The starting design is an antibody Fv that sits against the actinomycete ribosome maturation factor RimM, meeting it mainly through CDR-H3 and the VL loops.

Target: MFIVDTADLPTIDDPDEFYDHELEGMRVITVDGTAVGVVREVLHTAAGELLSVKADPDGREVLVPFVSAIVTSVSRETSTVCIDPPDGLLNLDQV

Starting design: VH: EVQLVESGGGLVQPGGSLRLSCAASGFTFSDHTMSWVRQAPGKGLEWVANINEDGSEKYYLDSLKGRFTISRDNAKNSLYLQMNSLRAEDTAVYYCARALFPGMYAFDPWGQGTLVTVSS VL: DIQMTQSPSSLSASVGDRVTITCRASQGIRALLAWYQQKPGKAPKLLLYAASNLLSGVPSRFSGSGSGTDFTLTISSLQPEDFATYYCQQDYSNPLTFGQGTKVEIK

The predicted pose of the binder on its target:
């Protein structure tokens, strides 16, 4: 018999670790200031965590790997994720 | 230019062992997850194993666990697959492949492959 | 495990034809799907990733669409170098799995 208690989530001590719900709703911008969209959810995939971003203005899903090579900063204060993706990863210029 | 070159394939009897190597050049090897994928003659592609950038995380097709071991030596820009207790169904061309982007498993490039034949 | 089923298994087409290949996942994989081209005796080549993103250097006649379970690779005007076998692959969950392949042959 298992009882699952989710009433109190533990506090994350590492400033670079985040719960899924902390990232959901954050704005995503590139390092050059280009707005990408809003994080809708965190996907836990074979390759690790991806941010599912609802892109402005077309609403398409943009999948951003949540890794230090791409995510340059996450600010809880401004609710902003800043990214520097490799050319071609996200195809932000294309419809 | 980015290149992957496999070696170490050959003919082996059932129950035997082989060690495959993949030599990488033209990119920063330690920045990429690497993979082995195999293709039996006339058949489709089957994923074998992945190893992350520093080798701390390894994942295998369940049926191969305990028989196959993926490893890497970042100082030598090399990926390896140790294959033990080989069976006839392991006969395939074995490709090494590079995960193109961090955090996603789309593979580019692939090596040309090395043939492993397991036959009495 | 997520099974990937391609349709058709093979097709015959002429240069200039529009070719459509489908890939169906046994459960939702969002857009976590790649397409590969493989010619006989050669290694696979990546064409598209994340369902619709064209790899740099791949001709624009290739396009992909879909999300969830149903995905399509389209070649808008088939060229002689496009006769090959095409594979889809999901990376939503381990084990990574490929479709069984679709062979595109000259008519």
């Amino acid at each position: 018999m298992f009882i699952v208690d989710t009433a109190d989530l533990p506090t994350i001590d590492d400033p670079d670790e985040f719960y899924d719900h902390e990232l959901e709703g954050m704005r995503v911008i590139t390092v050059d200031g280009t707005a990408v969209g809003v994080v809708r959810e965190v996907l836990h995939t074979a390759a690790g965590e991806l941010l599912s971003v609802k892109a402005d203005p077309d609403g398409r899903e943009v999948l951003v790997p949540f890794v230090s090579a791409i995510v340059t900063s996450v600010s809880r204060e401004t609710s902003t994720v800043c990214i520097d993706p490799p050319d071609g990863l996200l195809n932000l210029d294309q419809v | 230019e980015v290149q992957l070159v496999e070696s170490g394939g050959g003919l082996v009897q059932p129950g035997g062992s082989l060690r495959l190597s993949c030599a990488a050049s033209g990119f920063t090897f330690s920045d990429h997850t690497m993979s082995w994928v195999r293709q039996a003659p006339g058949k489709g592609l089957e994923w074998v194993a992945n190893i992350n950038e520093d080798g701390s995380e390894k994942y295998y097709l369940d049926s191969l666990k305990g028989r196959f071991t993926i490893s890497r030596d970042n100082a030598k820009n090399s990926l390896y697959l140790q294959m033990n207790s080989l069976r006839a169904e392991d006969t395939a061309v074995y490709y090494c492949a590079r995960a193109l982007f961090p955090g996603m498993y789309a593979f580019d490039p692939w090596g040309q492959g090395t043939l492993v034949t397991v036959s009495s | 495990d997520i099974q990937m089923t391609q349709s058709p298994s093979s097709l015959s087409a002429s240069v200039g034809d529009r070719v459509t290949i489908t890939c169906r996942a046994s459960q939702g994989i969002r857009a976590l799907l790649a397409w590969y081209q493989q010619k006989p005796g050669k290694a696979p080549k990546l064409l598209l990733y994340a369902a619709s993103n064209l790899l740099s250097g791949v001709p624009s006649r290739f396009s992909g669409s879909g999300s969830g379970t149903d995905f399509t690779l389209t070649i808008s005007s088939l060229q002689p170098e496009d006769f090959a076998t095409y594979y889809c692959q999901q990376d939503y969950s381990n084990p990574l799995t490929f479709g069984q392949g679709t062979k595109v042959e000259i008519k």

None of these binders has been made or assayed, so every structure and binding effect is a prediction. Numbering is sequential along each chain. Binder residues are marked VH or VL, and unmarked residues belong to the target.

VH Phe101 rests on Pro86 and Leu89, VH Pro102 on Val67 and Ile70, and VH Tyr105 on Ala46 and Ala47. VL Arg30 forms salt bridges with Glu41 and Glu61, while VL Leu32 covers Thr45, Leu50 and Leu63. VL Tyr49 and VL Asn53 hydrogen-bond to the loop from Gly88 to Asn91, and VL Tyr92 bonds backbone to backbone with Ala46.

## VL R30H and Y92F

What happens when VL R30H removes a charge and VL Y92F removes a hydroxyl? The pair is predicted to improve binding. VL His30 gives up the salt bridges but hydrogen-bonds to Glu61 and still touches Leu43. VL Phe92 keeps the Ala46 bond and adds contact with Thr45. The salt bridges therefore seem dispensable. This mutant becomes the template, the best design so far, on which further changes are made.

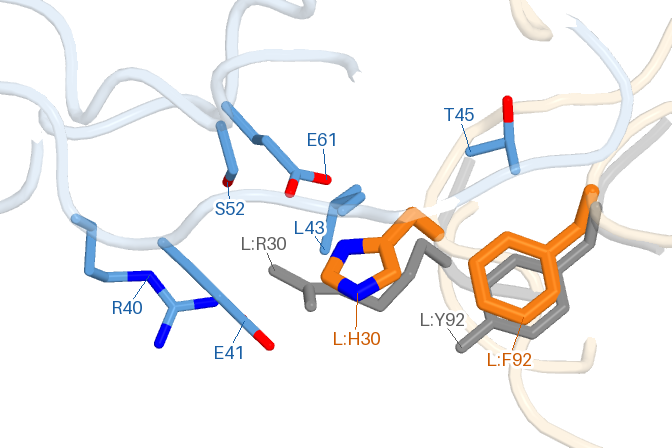
VL R30H and Y92F, with old side chains gray, new ones orange, and target residues including Glu41, Leu43, Thr45 and Glu61 blue. Dashes in these pictures mark polar contacts in a single prediction; a bond that most other predictions lack is treated as absent in the text.

## VL L32V, L55Q and F92Y

How does the template respond to VL L32V, L55Q and F92Y? The changes are predicted to be tolerated, with no clear gain, and are not kept. The shorter VL Val32 only grazes Thr45, Leu50 and Leu63, but VH Met104 now reaches Leu50, perhaps compensating. VL position 55 has no steady contact either way, and both rings at VL position 92 meet the same residues.

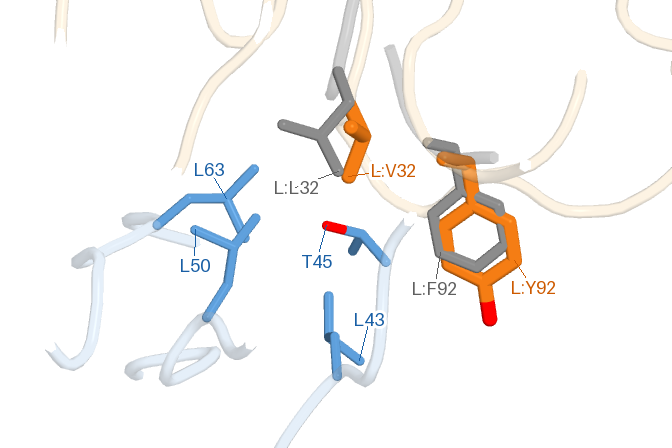
VL L32V and F92Y beside Leu43, Thr45, Leu50 and Leu63.

## VH F101Y, VL H30Y and N53W

What do the larger side chains of VH F101Y, VL H30Y and VL N53W bring? A predicted loss, so the template stays. VH Tyr101 adds a bond to the Gly88 backbone, but VL Tyr30 loses the bond to Glu61. VL Trp53 lies against Arg60, Leu90 and Asn91 without the asparagine's hydrogen bonds. The added bulk may not repay the lost polar contacts.

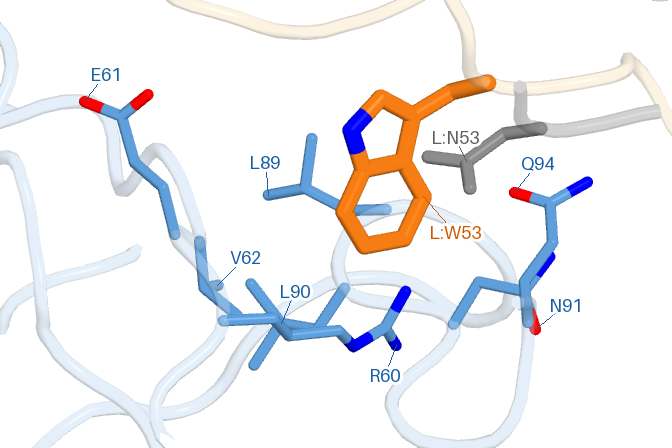
VL N53W with Arg60, Leu89, Leu90 and Asn91.

## VL A31I, L32V and N94L

Where does a mutant with VL A31I, L32V and N94L land? It is predicted to be advantageous and becomes the template. VL Ile31 presses against Glu61 and Leu63, which alanine hardly reaches. VL Val32 again draws back as VH Met104 meets Leu50, and VL Leu94 keeps the Ala46 contact. Fuller coverage of Leu63 is a plausible cause, though no change is isolated.

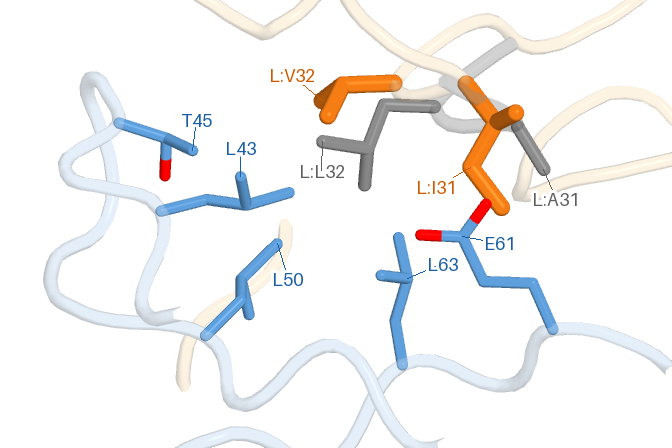
VL A31I and L32V near Leu43, Thr45, Leu50, Glu61 and Leu63.

## VH Y105P and VL D91S

What follows from pairing VH Y105P with VL D91S? The mutant is predicted to impair binding severely and is dropped. VH Pro105 touches Ala47 and Leu50 but leaves Ala46, and VH Met104 loses Leu50 and Leu89. VL position 91 stays at the margin of contact. Proline restricts the backbone, so it may distort CDR-H3.

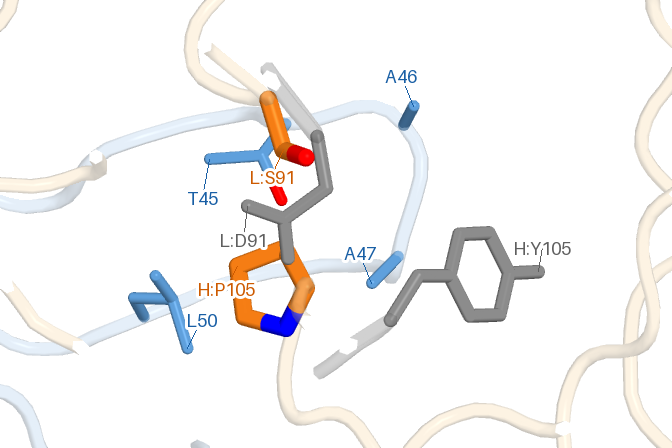
VH Y105P and VL D91S with Thr45, Ala46, Ala47 and Leu50.

## VH F101I, VL N53R and L96E

How do VH F101I, VL N53R and VL L96E fare together? They give a large predicted loss and are discarded. VH Ile101 retains only Leu89, and VH Pro102 comes off Val67 and Ile70. VL Asn53, which bonds to Arg60 in this template, becomes an arginine bonded to the Gly88 and Asn91 backbone. VL Glu96 brings a charge with no steady target partner. Loosened CDR-H3 packing probably contributes.

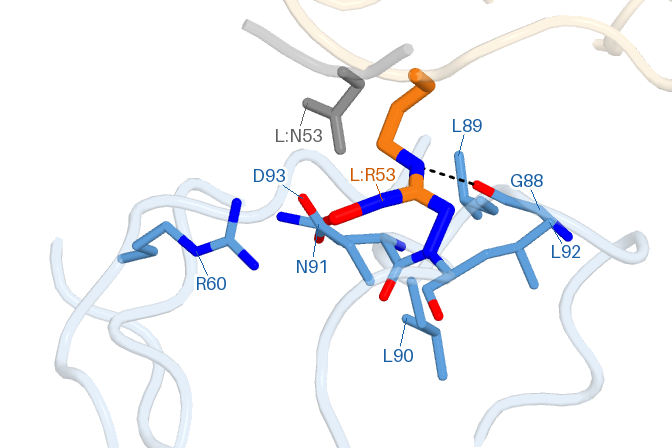
VL N53R beside Arg60 and the loop from Gly88 to Asp93.

## VH F101Y and VL I31Y

What is the effect of two tyrosines, VH F101Y and VL I31Y? They are predicted to be highly damaging, and the template stands. VH Tyr101 keeps the ring's contacts and adds bonds to the backbone of Gly88 and Leu89, while VL Tyr31 loses Leu63. Uncovering that leucine may be the cost, but a penalty from the hydroxyl on VH Tyr101 cannot be excluded.

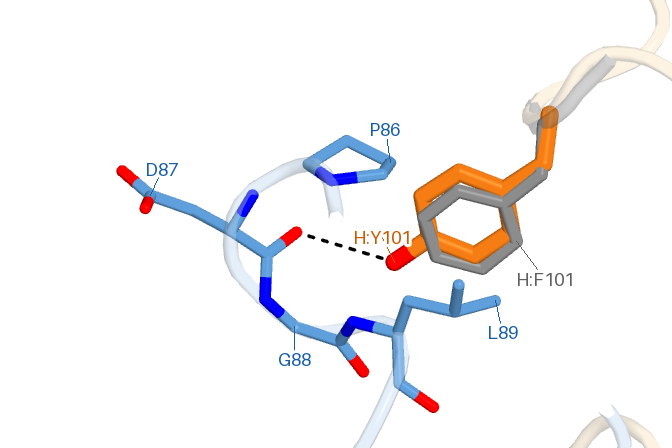
VH F101Y with Pro86, Asp87, Gly88 and Leu89.

## VL I31L and A50L

Does it matter if VL I31L and A50L place two leucines at the interface? The pair is predicted to impair binding and is not kept. Both leucines preserve their predecessors' contacts, including Leu63, yet VH Phe101 loses Gly88 and Leu89, and VH Met104 loses Leu50. Crowding around Leu63 may nudge CDR-H3 away.

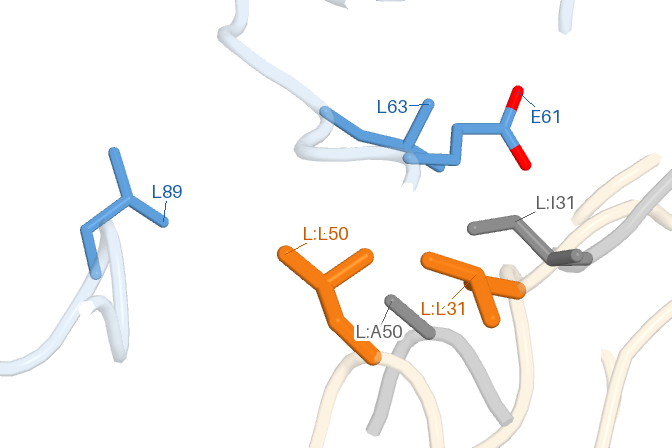
VL I31L and A50L near Glu61, Leu63 and Leu89.

## VH P102R, VL I31M and L94A

What comes of VH P102R alongside VL I31M and L94A? A steep predicted loss leaves the template unchanged. VH Arg102 keeps Val67 but trades Ile70 for Ala69, and VL Ala94 scarcely reaches Ala46. VL Met31 meets the same residues as isoleucine. A flexible, charged side chain is likely a poor substitute for proline on this nonpolar patch.

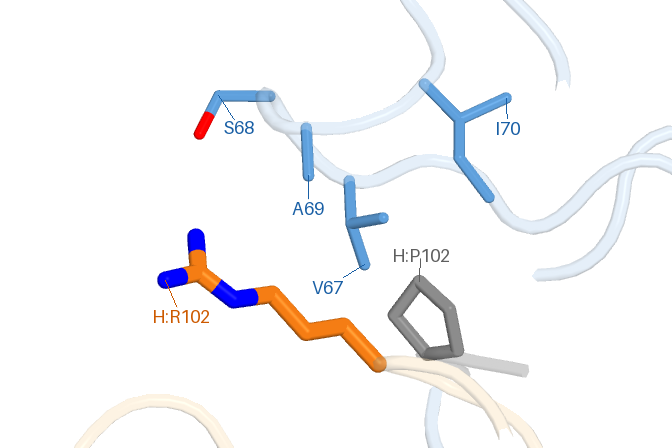
VH P102R with Val67, Ser68, Ala69 and Ile70.

## VH G103E and Y105R

How does CDR-H3 take the opposite charges of VH G103E and Y105R? They are predicted to impair binding greatly and are set aside. Where glycine makes only glancing contact, VH Glu103 pushes against Ala47, Gly48, Pro65 and Val67. It bonds to the backbone of Glu49 but sits near that residue's negative charge. VH Arg105 loses Ala46. Repulsion and the missing aromatic ring could both matter.

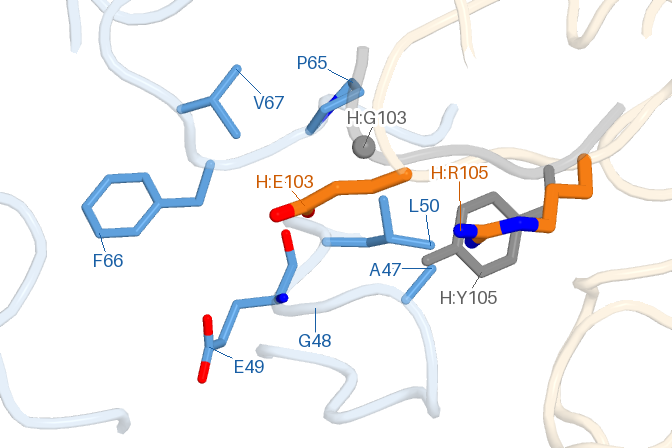
VH G103E and Y105R among Ala47, Gly48, Glu49, Pro65 and Val67.

## VL N53S and F92R

What do VL N53S and F92R do? They are predicted to be tolerated, without enough benefit to replace the template. VL Ser53 gives up the Arg60 bond. VL Arg92 leaves Thr45 but bonds to the His44 backbone and keeps the main-chain bond to Ala46. That bond needs no particular side chain, which may explain the tolerance.

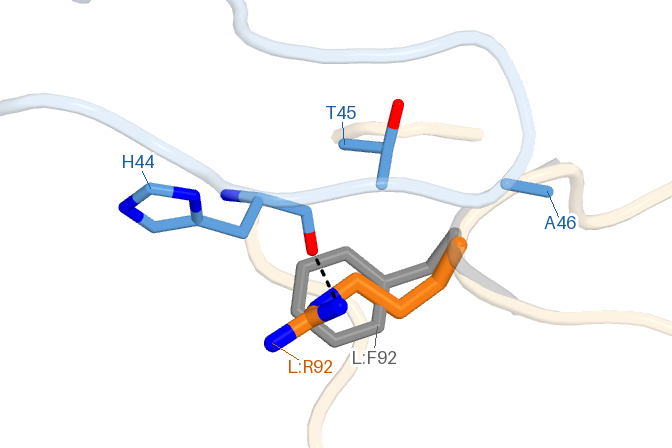
VL F92R beside His44, Thr45 and Ala46.

## VL I31L, N53K and L94I

What if two isomer swaps, VL I31L and L94I, accompany VL N53K? The predicted loss is large, and none is retained. VL Lys53 bonds to the Glu61 backbone but puts a positive charge close to Arg60, the asparagine's partner. VL Leu31 loses Leu63, while VL Ile94 still touches Ala46. Charge repulsion and thinner packing are both reasonable suspects.

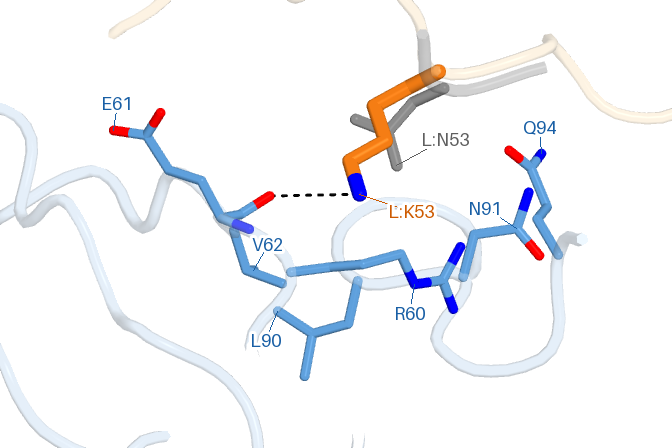
VL N53K with Arg60, Glu61, Leu90 and Asn91.

## VH G103W and VL H30K

How does a mutant carrying VH G103W and VL H30K compare? It is predicted to be very damaging and is dropped. In the template, VH Gly103 lies just within reach of Ala47, Leu50, Pro65 and Val67, and VL His30 bonds to Glu41 and Glu61. The mutant cannot be placed reliably on the target, so no new contacts explain the result. Tryptophan may simply lack room.

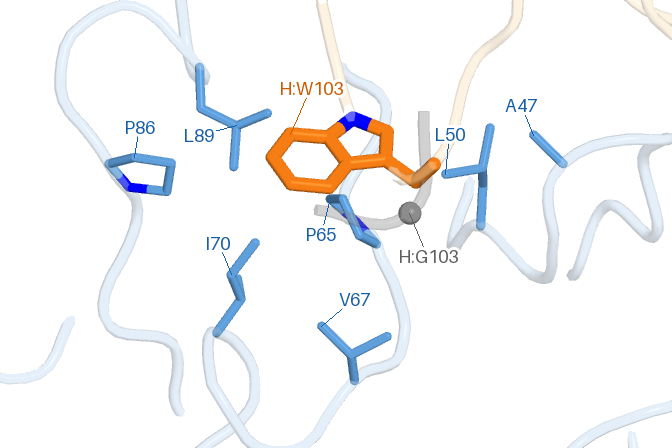
VH G103W with Ala47, Leu50, Pro65 and Val67.

## VH A106V and VL N53T

What results from the branched side chains of VH A106V and VL N53T? A predicted gain makes this mutant the template. VL Thr53 keeps the Arg60 bond and adds contact with Leu90, a combination suited to its hydroxyl and methyl groups. VH position 106 has no steady target contact before or after, so any contribution from it is presumably indirect.

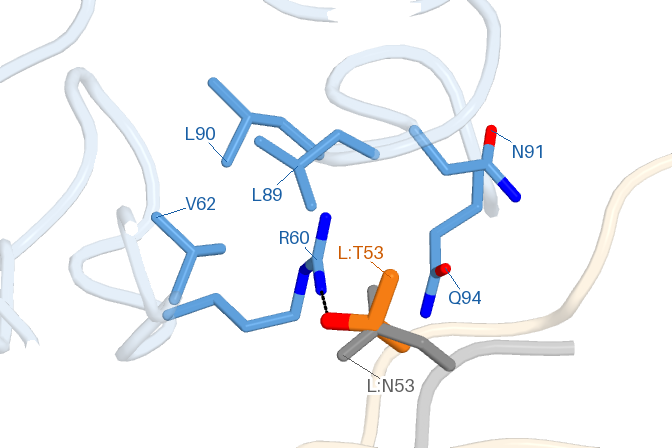
VL N53T near Arg60, Leu90 and Asn91.

## VH G103F and VL F92H

Which way do VH G103F and VL F92H move the design? They are predicted to impair binding sharply, and the template holds. VH Phe103 gains contacts around Ala47, Leu50 and Pro65, but the binder shifts: VH Phe101 leaves Pro86 and Leu89, and VH Pro102 leaves Val67. VL His92 keeps the Ala46 bond but loses Thr45. The ring replacing glycine appears to make room by displacing its neighbours.

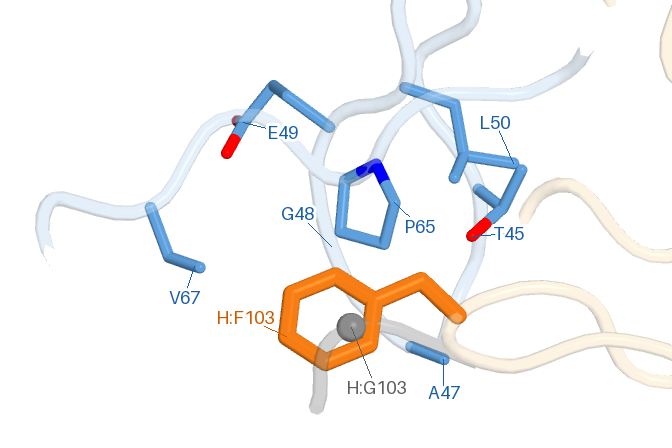
VH G103F among Thr45, Ala47, Leu50, Pro65 and Val67.

## The resulting design

The best design overall carries VH A106V with VL R30H, A31I, L32V, N53T, Y92F and N94L, a large predicted gain over the start.

Final design: VH: EVQLVESGGGLVQPGGSLRLSCAASGFTFSDHTMSWVRQAPGKGLEWVANINEDGSEKYYLDSLKGRFTISRDNAKNSLYLQMNSLRAEDTAVYYCARALFPGMYVFDPWGQGTLVTVSS VL: DIQMTQSPSSLSASVGDRVTITCRASQGIHIVLAWYQQKPGKAPKLLLYAASTLLSGVPSRFSGSGSGTDFTLTISSLQPEDFATYYCQQDFSLPLTFGQGTKVEIK

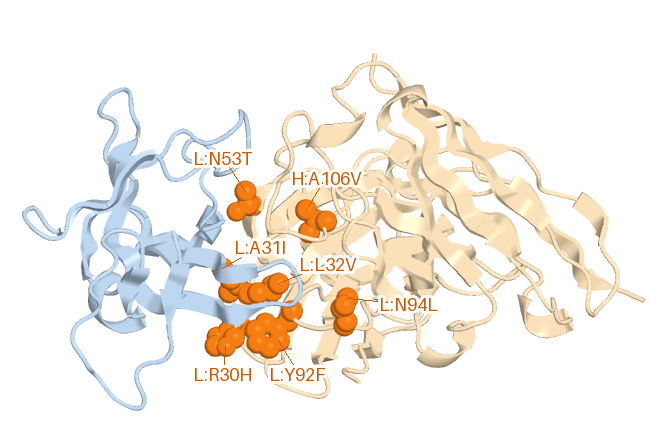
The whole final complex, with the target pale blue, the binder pale orange and side chains that differ from the start as orange spheres.

## What this target wants

The predictions favor a largely nonpolar CDR-H3: VH Phe101 on Pro86 and Leu89, VH Pro102 on Val67 and Ile70, VH Met104 across Leu50, Leu63, Pro65 and Leu89, and VH Tyr105 on Ala46 and Ala47. Glycine is preferred at VH position 103, where every larger residue tried accompanies a large predicted loss.

In VL, they favor histidine at 30 beside Leu43, isoleucine at 31 over Leu63, and compact side chains at 32 and 50. VL Tyr49 bonds to the Gly88 and Leu89 backbone, and a small, neutral, polar residue such as VL Thr53 suits Arg60 and Leu90. VL Phe92 and VL Leu94 hold Ala46, the former through its backbone, with some freedom of side chain.

Because the changes come in groups, these preferences are inferences. The predictions argue against charges in the contacting stretch of CDR-H3, positive charge beside Arg60, and either crowding or uncovering Leu63. They favor preserving the nonpolar fit over adding hydrogen bonds at its expense.